Side-chain swaps in a nanobody directed at a DprA winged helix domain

The target is a DprA winged helix domain-containing protein from Caulobacteraceae, and the sequence used may be just one domain of it. The site is largely helical, with a hydrophobic patch bordered by charged residues. Structures and binding outcomes alike come from computation, and nothing has been measured.

Target sequence: MEDVLRALESFGGFREPERPFAPSPVPDTEIDAVRERVAALLSPTPVSRDELVRAAGAPASVVFAALVELTLAGRAELLPGGLVAGL

Starting nanobody: QVQLQESGGGLVQAGGSLRLSCTYSGQDSRLQGMGWFRQAPGKERETVATIFVSSGRTQYADAVKGRFTISRDNAKDTVYLEMNSLKPEDTAVYYCASVDMDRYGNLQENWGQGTQVTVSS

Predicted complex (target, then binder):
């Protein structure tokens, strides 16, 4: 009984700083994997966001986040008409 | 339409600190992420630090990890770059850029005009 209470106090006090799990619906490693899959689908030939979502096999929200990351990293170019090209 | 305005650049001695600010305004736009970029004379523009709204993630170039911090103040529509332990090789024009979703669902990239940072020996 005391060990359980001390463990709960530890969660509240100090156990989370080492590697806290942020309240995120998607783990960082999955986001990184989807980003690299999306990057692999890009080429100088433009492709639509809908085609990227289908080909990457991930939720649209994760693919859009990956596109934002790739764009700000200089690895993707956003084009008119919702098209994307690889850099 | 999105507008970005950088400020906070200047001349500083090596080992010193600066804080860059980027004020963002975007009617009918939703901010998805922002980044700081830099271009030194004779070099290609490079990503320095990025912050993403939906994931809460930040990323840094290896050369600035542990020295620079990107942060966002939602109440003021401002993104900051805190630059500590500055080195002469950090000398560059620093640009702010954003990726926004417009009211039609399209992603758009926008850039500021840049602010000069000069680090003297």
């Amino acid at each position: 009984m005391e060990d359980v209470l001390r463990a709960l106090e530890s969660f509240g006090g100090f156990r989370e700083p080492e590697r806290p799990f942020a309240p995120s619906p998607v783990p960082d490693t999955e986001i990184d994997a989807v980003r690299e899959r999306v990057a692999a689908l890009l080429s100088p030939t433009p492709v639509s966001r809908d085609e990227l979502v289908r080909a990457a096999g991930a939720p649209a929200s994760v693919v859009f986040a990956a596109l934002v990351e790739l764009t700000l990293a200089g690895r993707a170019e956003l084009l008119p008409g919702g098209l994307v090209a690889g850099l | 339409q999105v507008q970005l305005q950088e400020s906070g650049g200047g001349l500083v001695q090596a080992g010193g600190s600066l804080r860059l600010s980027c004020t963002y305004s975007g009617q009918d736009s939703r901010l998805q992420g922002m980044g700081w970029f830099r271009q030194a004379p004779g070099k290609e523009r490079e990503t320095v630090a990025t912050i993403f709204v939906s994931s809460g993630r930040t990323q840094y170039a290896d050369a600035v990890k542990g020295r620079f911090t990107i942060s966002r103040d939602n109440a003021k529509d401002t993104v900051y770059l805190e630059m500590n332990s500055l080195k002469p090789e950090d000398t560059a024009v620093y640009y702010c850029a954003s990726v926004d979703m417009d009211r039609y669902g399209n992603l758009q990239e926008n850039w500021g005009q840049g602010t000069q940072v000069t680090v003297s020996s």

Residues are numbered sequentially along each chain, not by an antibody scheme. The target's patch comprises Phe64, Val68, Leu72 and Leu78, with Arg49 at one edge and the acidic Asp28, Asp32 and Glu69 at another. Each candidate is built on the best design so far, called the reference, and compared with it. Swaps are always in the binder.

The candidate carrying Thr50→Asn in CDR2 and Asn106→Asp in CDR3 is predicted to be a stronger binder than the starting design. Asn50 keeps threonine's packing on target Leu72 and adds a hydrogen bond to its backbone. Asp106 turns a marginal contact with target Arg49 into a salt bridge. Either could account for the gain, and both enter the reference.

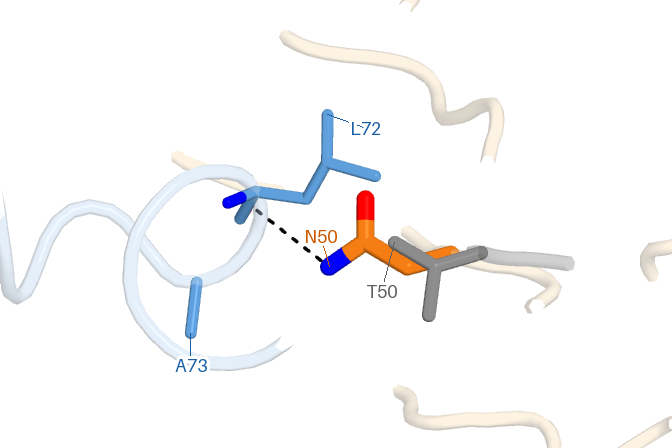
Thr50→Asn beside target Leu72 and Ala73, with the old side chain gray, the new one orange and target residues blue. The close-ups each come from a single predicted structure, whose polar contacts are dashed; the text follows the consensus of the predictions, so the two can differ.

Per the model, Ser98→Tyr with Leu107→Ser, both in CDR3, probably lowers affinity sharply. Tyr98 loses serine's faint contact with target Leu72, and the small, polar Ser107 gives up leucine's packing on target Val68 and Leu78. The pose shifts. Binder Met101 gains contacts, but binder Thr47 and Asn50 lose their hydrogen bonds to the target backbone.

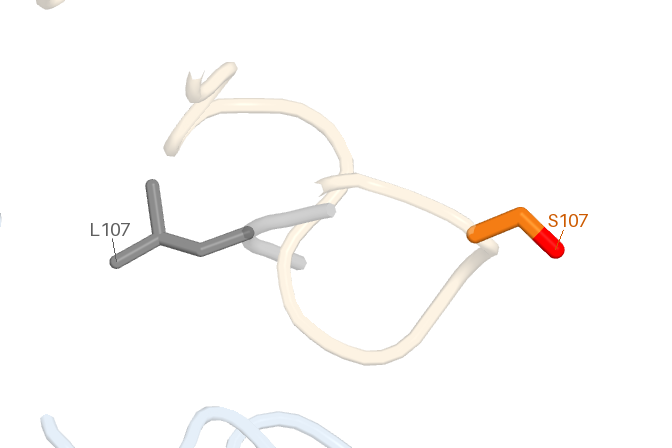
Leu107→Ser, with the old binder laid onto the new pose and no target residue near enough to draw.

As a result of Met101→Trp and Gly105→Ser in CDR3, predicted affinity increases. Methionine packed on target Phe64, whereas the broad indole covers both Phe64 and Arg49. Ser105 hydrogen-bonds to target Glu16, where glycine only grazed Arg49 and Phe64. Their contributions cannot be separated, and both are carried forward.

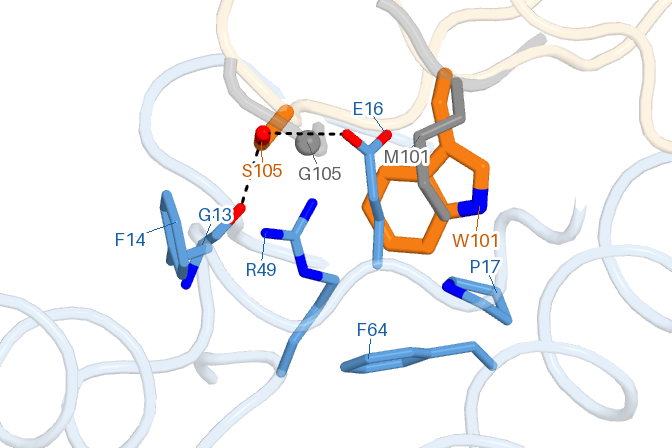
Met101→Trp and Gly105→Ser near target Glu16, Arg49 and Phe64, with the old binder laid onto the new pose.

The Gln32→Met mutant, altered in CDR1, is expected to bind far less avidly than the reference. Both side chains pack on target Val68, so the contacts do not explain the loss, although the pose shifts.

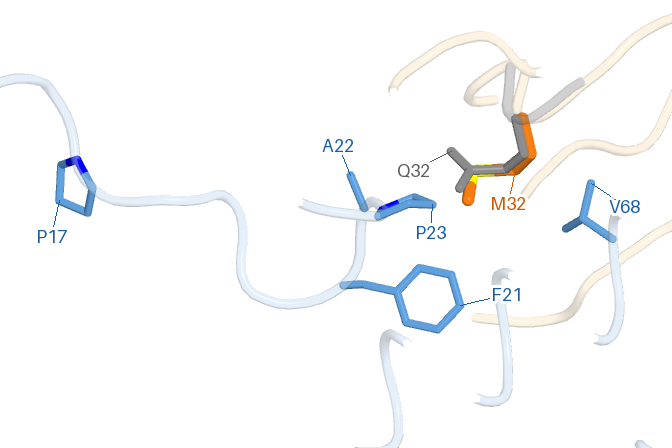
Gln32→Met near target Phe21, Pro23 and Val68.

The binder is next altered by Arg30→Lys in CDR1 and Asp106→Gly. Its modelled grip is thereby greatly loosened. Lys30 loses only a glancing contact with target Pro17, while Gly106 forfeits the salt bridge to target Arg49, which seems the likelier cause.

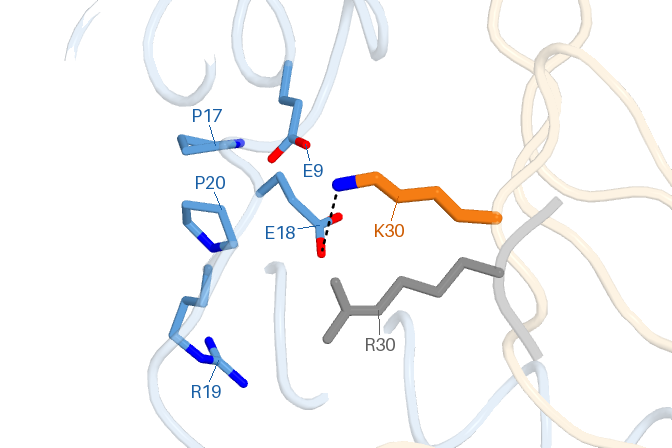
Arg30→Lys near target Pro17, Glu18 and Arg19.

Computationally, the binder carrying Ser98→Lys alone compares unfavorably with the reference. Lysine makes no lasting target contact where serine brushed target Leu72, and the pose moves. So small a contact is unlikely to explain the loss, and the position may instead help to set the shape of CDR3.

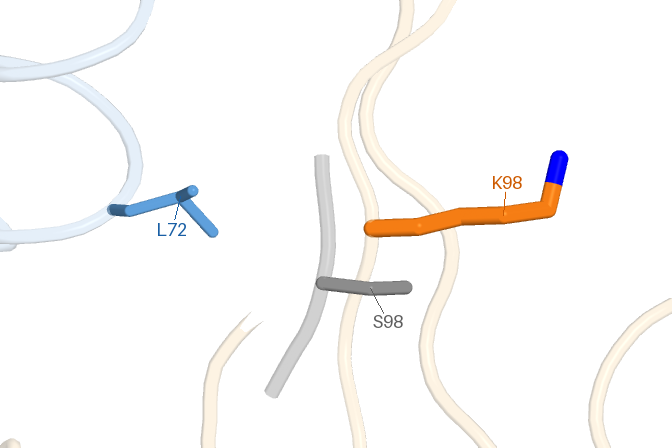
Ser98→Lys near target Leu72.

The Ser98→Thr variant is predicted to be a much weaker binder. Threonine brushes target Leu72 just as serine does, yet the pose again changes. Every replacement tried here is larger than serine, which suggests a shortage of room, though the contacts do not show it.

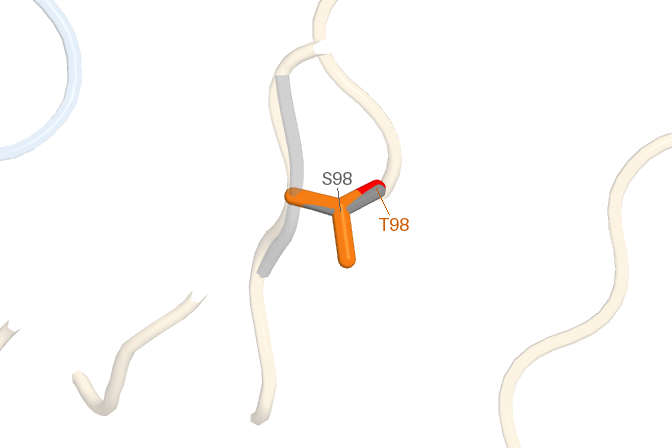
Ser98→Thr, with the old binder laid onto the new pose and no target residue within drawing range.

According to the model, Ser55→Tyr in CDR2 with Gln108→Thr in CDR3 probably leaves affinity about the same. The tyrosine ring packs on target Ile31, which serine hardly reached, and on Ala65. Thr108, like glutamine, only skims target Leu78. The added packing brings no net benefit, and neither swap is kept.

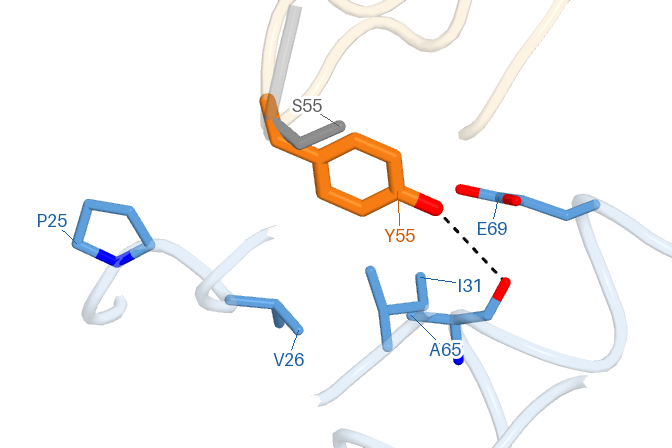
Ser55→Tyr near target Ile31, Ala65 and Glu69.

With Arg57→Asp in CDR2 and Ser105→Arg, predicted affinity falls steeply. Arg57 formed salt bridges with target Asp28, Asp32 and Glu69, hydrogen-bonded to the Asp28 backbone and packed on Ile31, despite the like charge of Arg35 nearby. Aspartate loses all this and sets a negative charge beside Asp28. Arg105 trades the bond to target Glu16 for weak contacts, and the pose shifts.

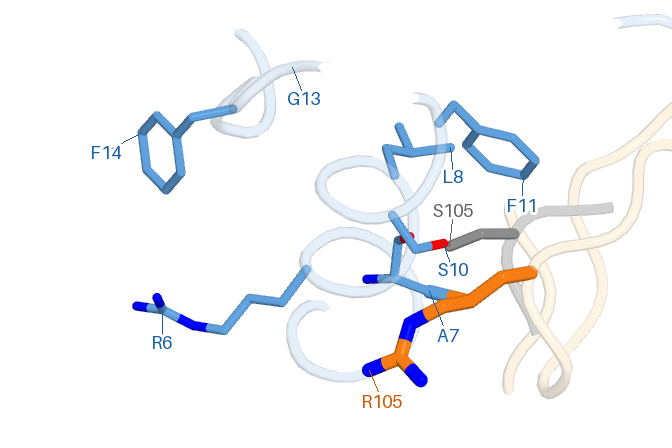
Ser105→Arg near target Arg6, Ser10 and Phe11.

The mutant combining Arg30→Lys and Ser55→Gly should, by prediction, bind about as well as the reference. In a shifted pose, Lys30 grazes target Ser10 instead of Pro17, and Gly55 grazes target Ala22, Pro23 and Ser24 instead of Ile31. Both positions appear peripheral, and the reference is unchanged.

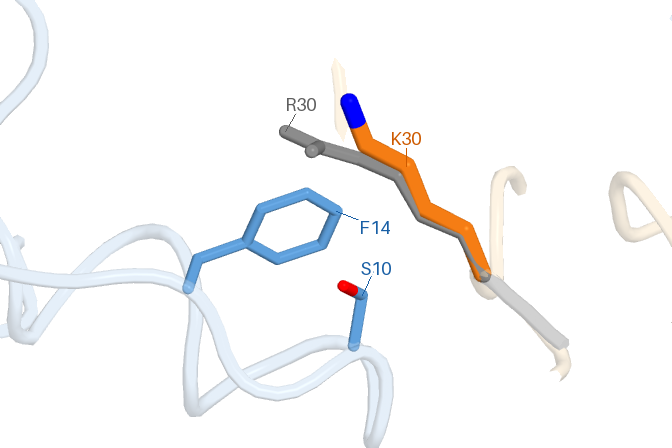
Arg30→Lys near target Ser10 and Phe14, with the old binder laid onto the new pose.

CDR3 is then altered by Ala97→Tyr and Asp102→Ser, and the computed grip slackens greatly. Tyr97 packs on target Leu72 and hydrogen-bonds to its backbone, where alanine scarcely reached. Position 102 has no steady contact in either form. The pose moves, and although binder Glu109 gains contacts with target Leu78, binder Phe37 leaves target Leu72 and binder Arg57 leaves target Ile31. The bulky ring may displace an existing fit.

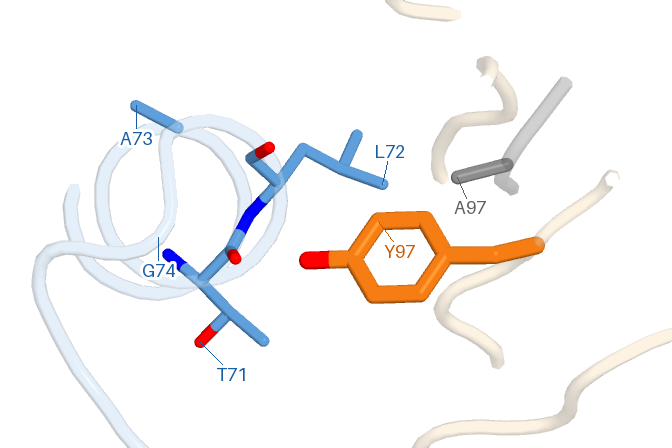
Ala97→Tyr near target Thr71, Leu72, Ala73 and Gly74.

Computationally, the binder carrying Arg30→Lys and Asn50→Thr compares very unfavorably with the reference. Lys30 loses the slight contact with target Pro17. Thr50 still packs on target Leu72 but lacks the hydrogen bond to its backbone. Since Lys30 was tolerated alongside Gly55, the missing bond is the more plausible cause.

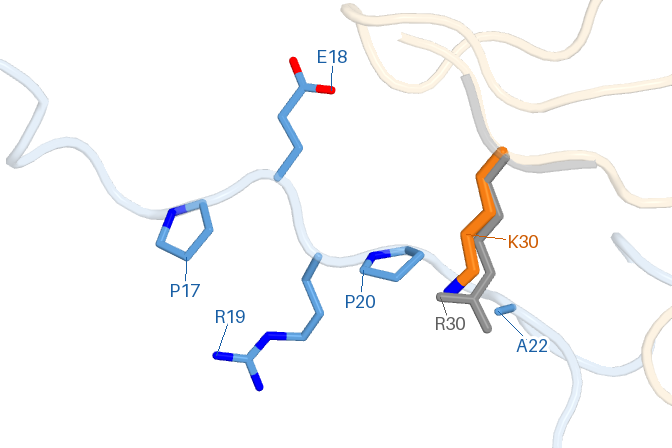
Arg30→Lys near target Pro17, Arg19 and Pro20.

The variant with Arg57→Lys and Asp106→Tyr is predicted to be a weaker binder. Lysine retains salt bridges to target Asp32 and Glu69 but loses Asp28 and Ile31. Tyr106 packs on target Arg49, Gly81 and Gly82 in place of the salt bridge. The pose shifts and binder Val99 reaches target Leu78, but the new packing apparently does not repay the lost charge pairs.

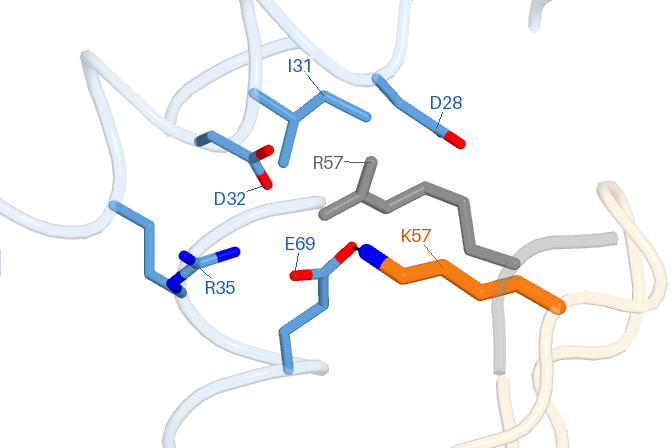
Arg57→Lys near target Asp28, Ile31, Asp32, Arg35 and Glu69.

Per the model, Arg57→Ser with Gln108→Phe probably lowers affinity a great deal. Short, neutral serine offers a hydrogen bond to target Asp28 in place of arginine's salt bridges and packing. Phe108 still only skims target Leu78, and the pose changes.

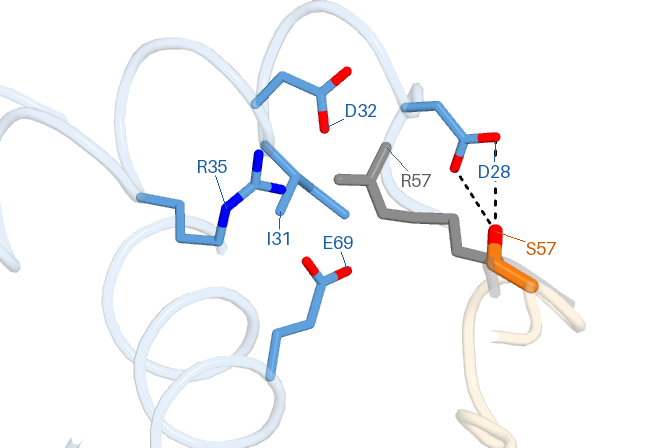
Arg57→Ser near target Asp28, Asp32 and Glu69.

As a result of Arg57→Glu alone, predicted affinity decreases. Glutamate replaces the salt bridges with like charge close to target Asp28 and Glu69, while binder Glu109 gains packing and a backbone hydrogen bond at target Leu78. This single swap isolates position 57 and supports a preference for positive charge there.

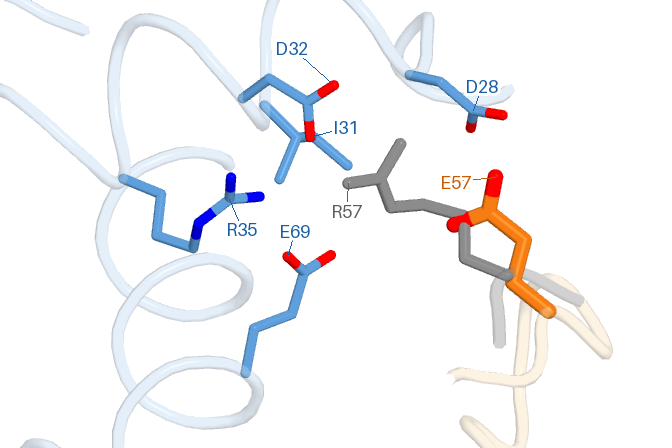
Arg57→Glu near target Asp28, Asp32, Arg35 and Glu69.

The Phe52→Met mutant, altered in CDR2, is expected to bind more avidly than the reference. Methionine keeps the packing on target Val68 and Glu69 but gives up Leu72. A flexible chain may settle against the helix more easily than a rigid ring, although the contacts alone do not explain the gain. Met52 joins the reference.

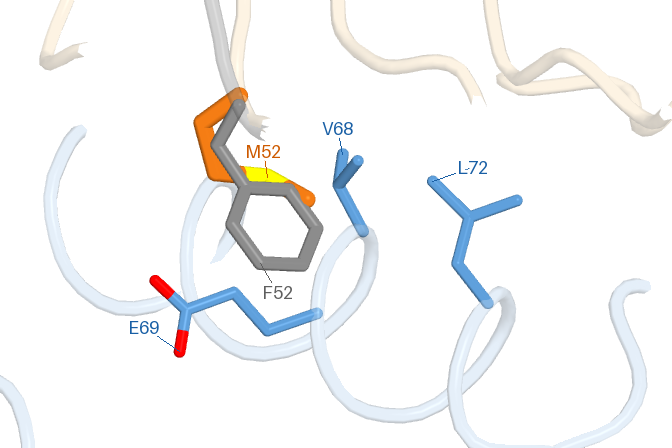
Phe52→Met near target Val68, Glu69 and Leu72.

The binder is altered by Leu107→Ile, and its modelled grip is loosened. Isoleucine still packs on target Leu78 but exchanges Val68 for Arg49. Binder Ser105 loses its backbone hydrogen bond to Arg49, and binder Asp106 loses its salt bridge. Branching nearer the backbone may disturb this stretch of CDR3.

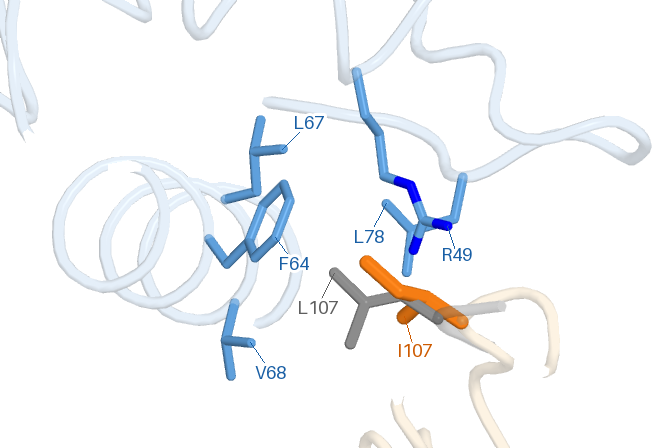
Leu107→Ile near target Arg49, Val68 and Leu78.

The best design overall carries Thr50→Asn, Phe52→Met, Met101→Trp, Gly105→Ser and Asn106→Asp. It is predicted to bind far better than the starting nanobody, and its interface is modelled with confidence.

Final nanobody: QVQLQESGGGLVQAGGSLRLSCTYSGQDSRLQGMGWFRQAPGKERETVANIMVSSGRTQYADAVKGRFTISRDNAKDTVYLEMNSLKPEDTAVYYCASVDWDRYSDLQENWGQGTQVTVSS

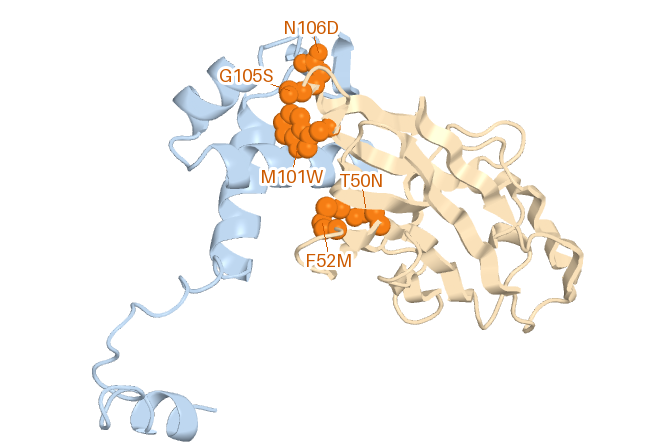
The final complex, with the target pale blue, the binder pale orange and side chains that differ from the start as orange spheres.

The predictions favor a binder that covers the target's hydrophobic patch and complements the charges on either side. Around target Leu72, the binder packs with Val99 and framework Phe37, while Asn50 and framework Thr47 hydrogen-bond to the backbone. Target Val68 is best served by the binder's Gln32, flexible Met52 and Leu107, the last also reaching target Leu78. Target Arg49 and Phe64 favor a broad aromatic at binder position 101 and an acid at 106, supported by the backbone of Ser105, although these residues were introduced in pairs. The acidic cluster of target Asp28, Asp32 and Glu69 favors the long, positive arginine at binder position 57.

On the binder, the predictions argue against an acid at 57, loss of the charge at 106, methionine at 32, isoleucine at 107, enlargement of Ser98 and possibly bulk at 97. Positions 30, 55 and 108 appear more tolerant, but the swaps tried there bring no predicted gain.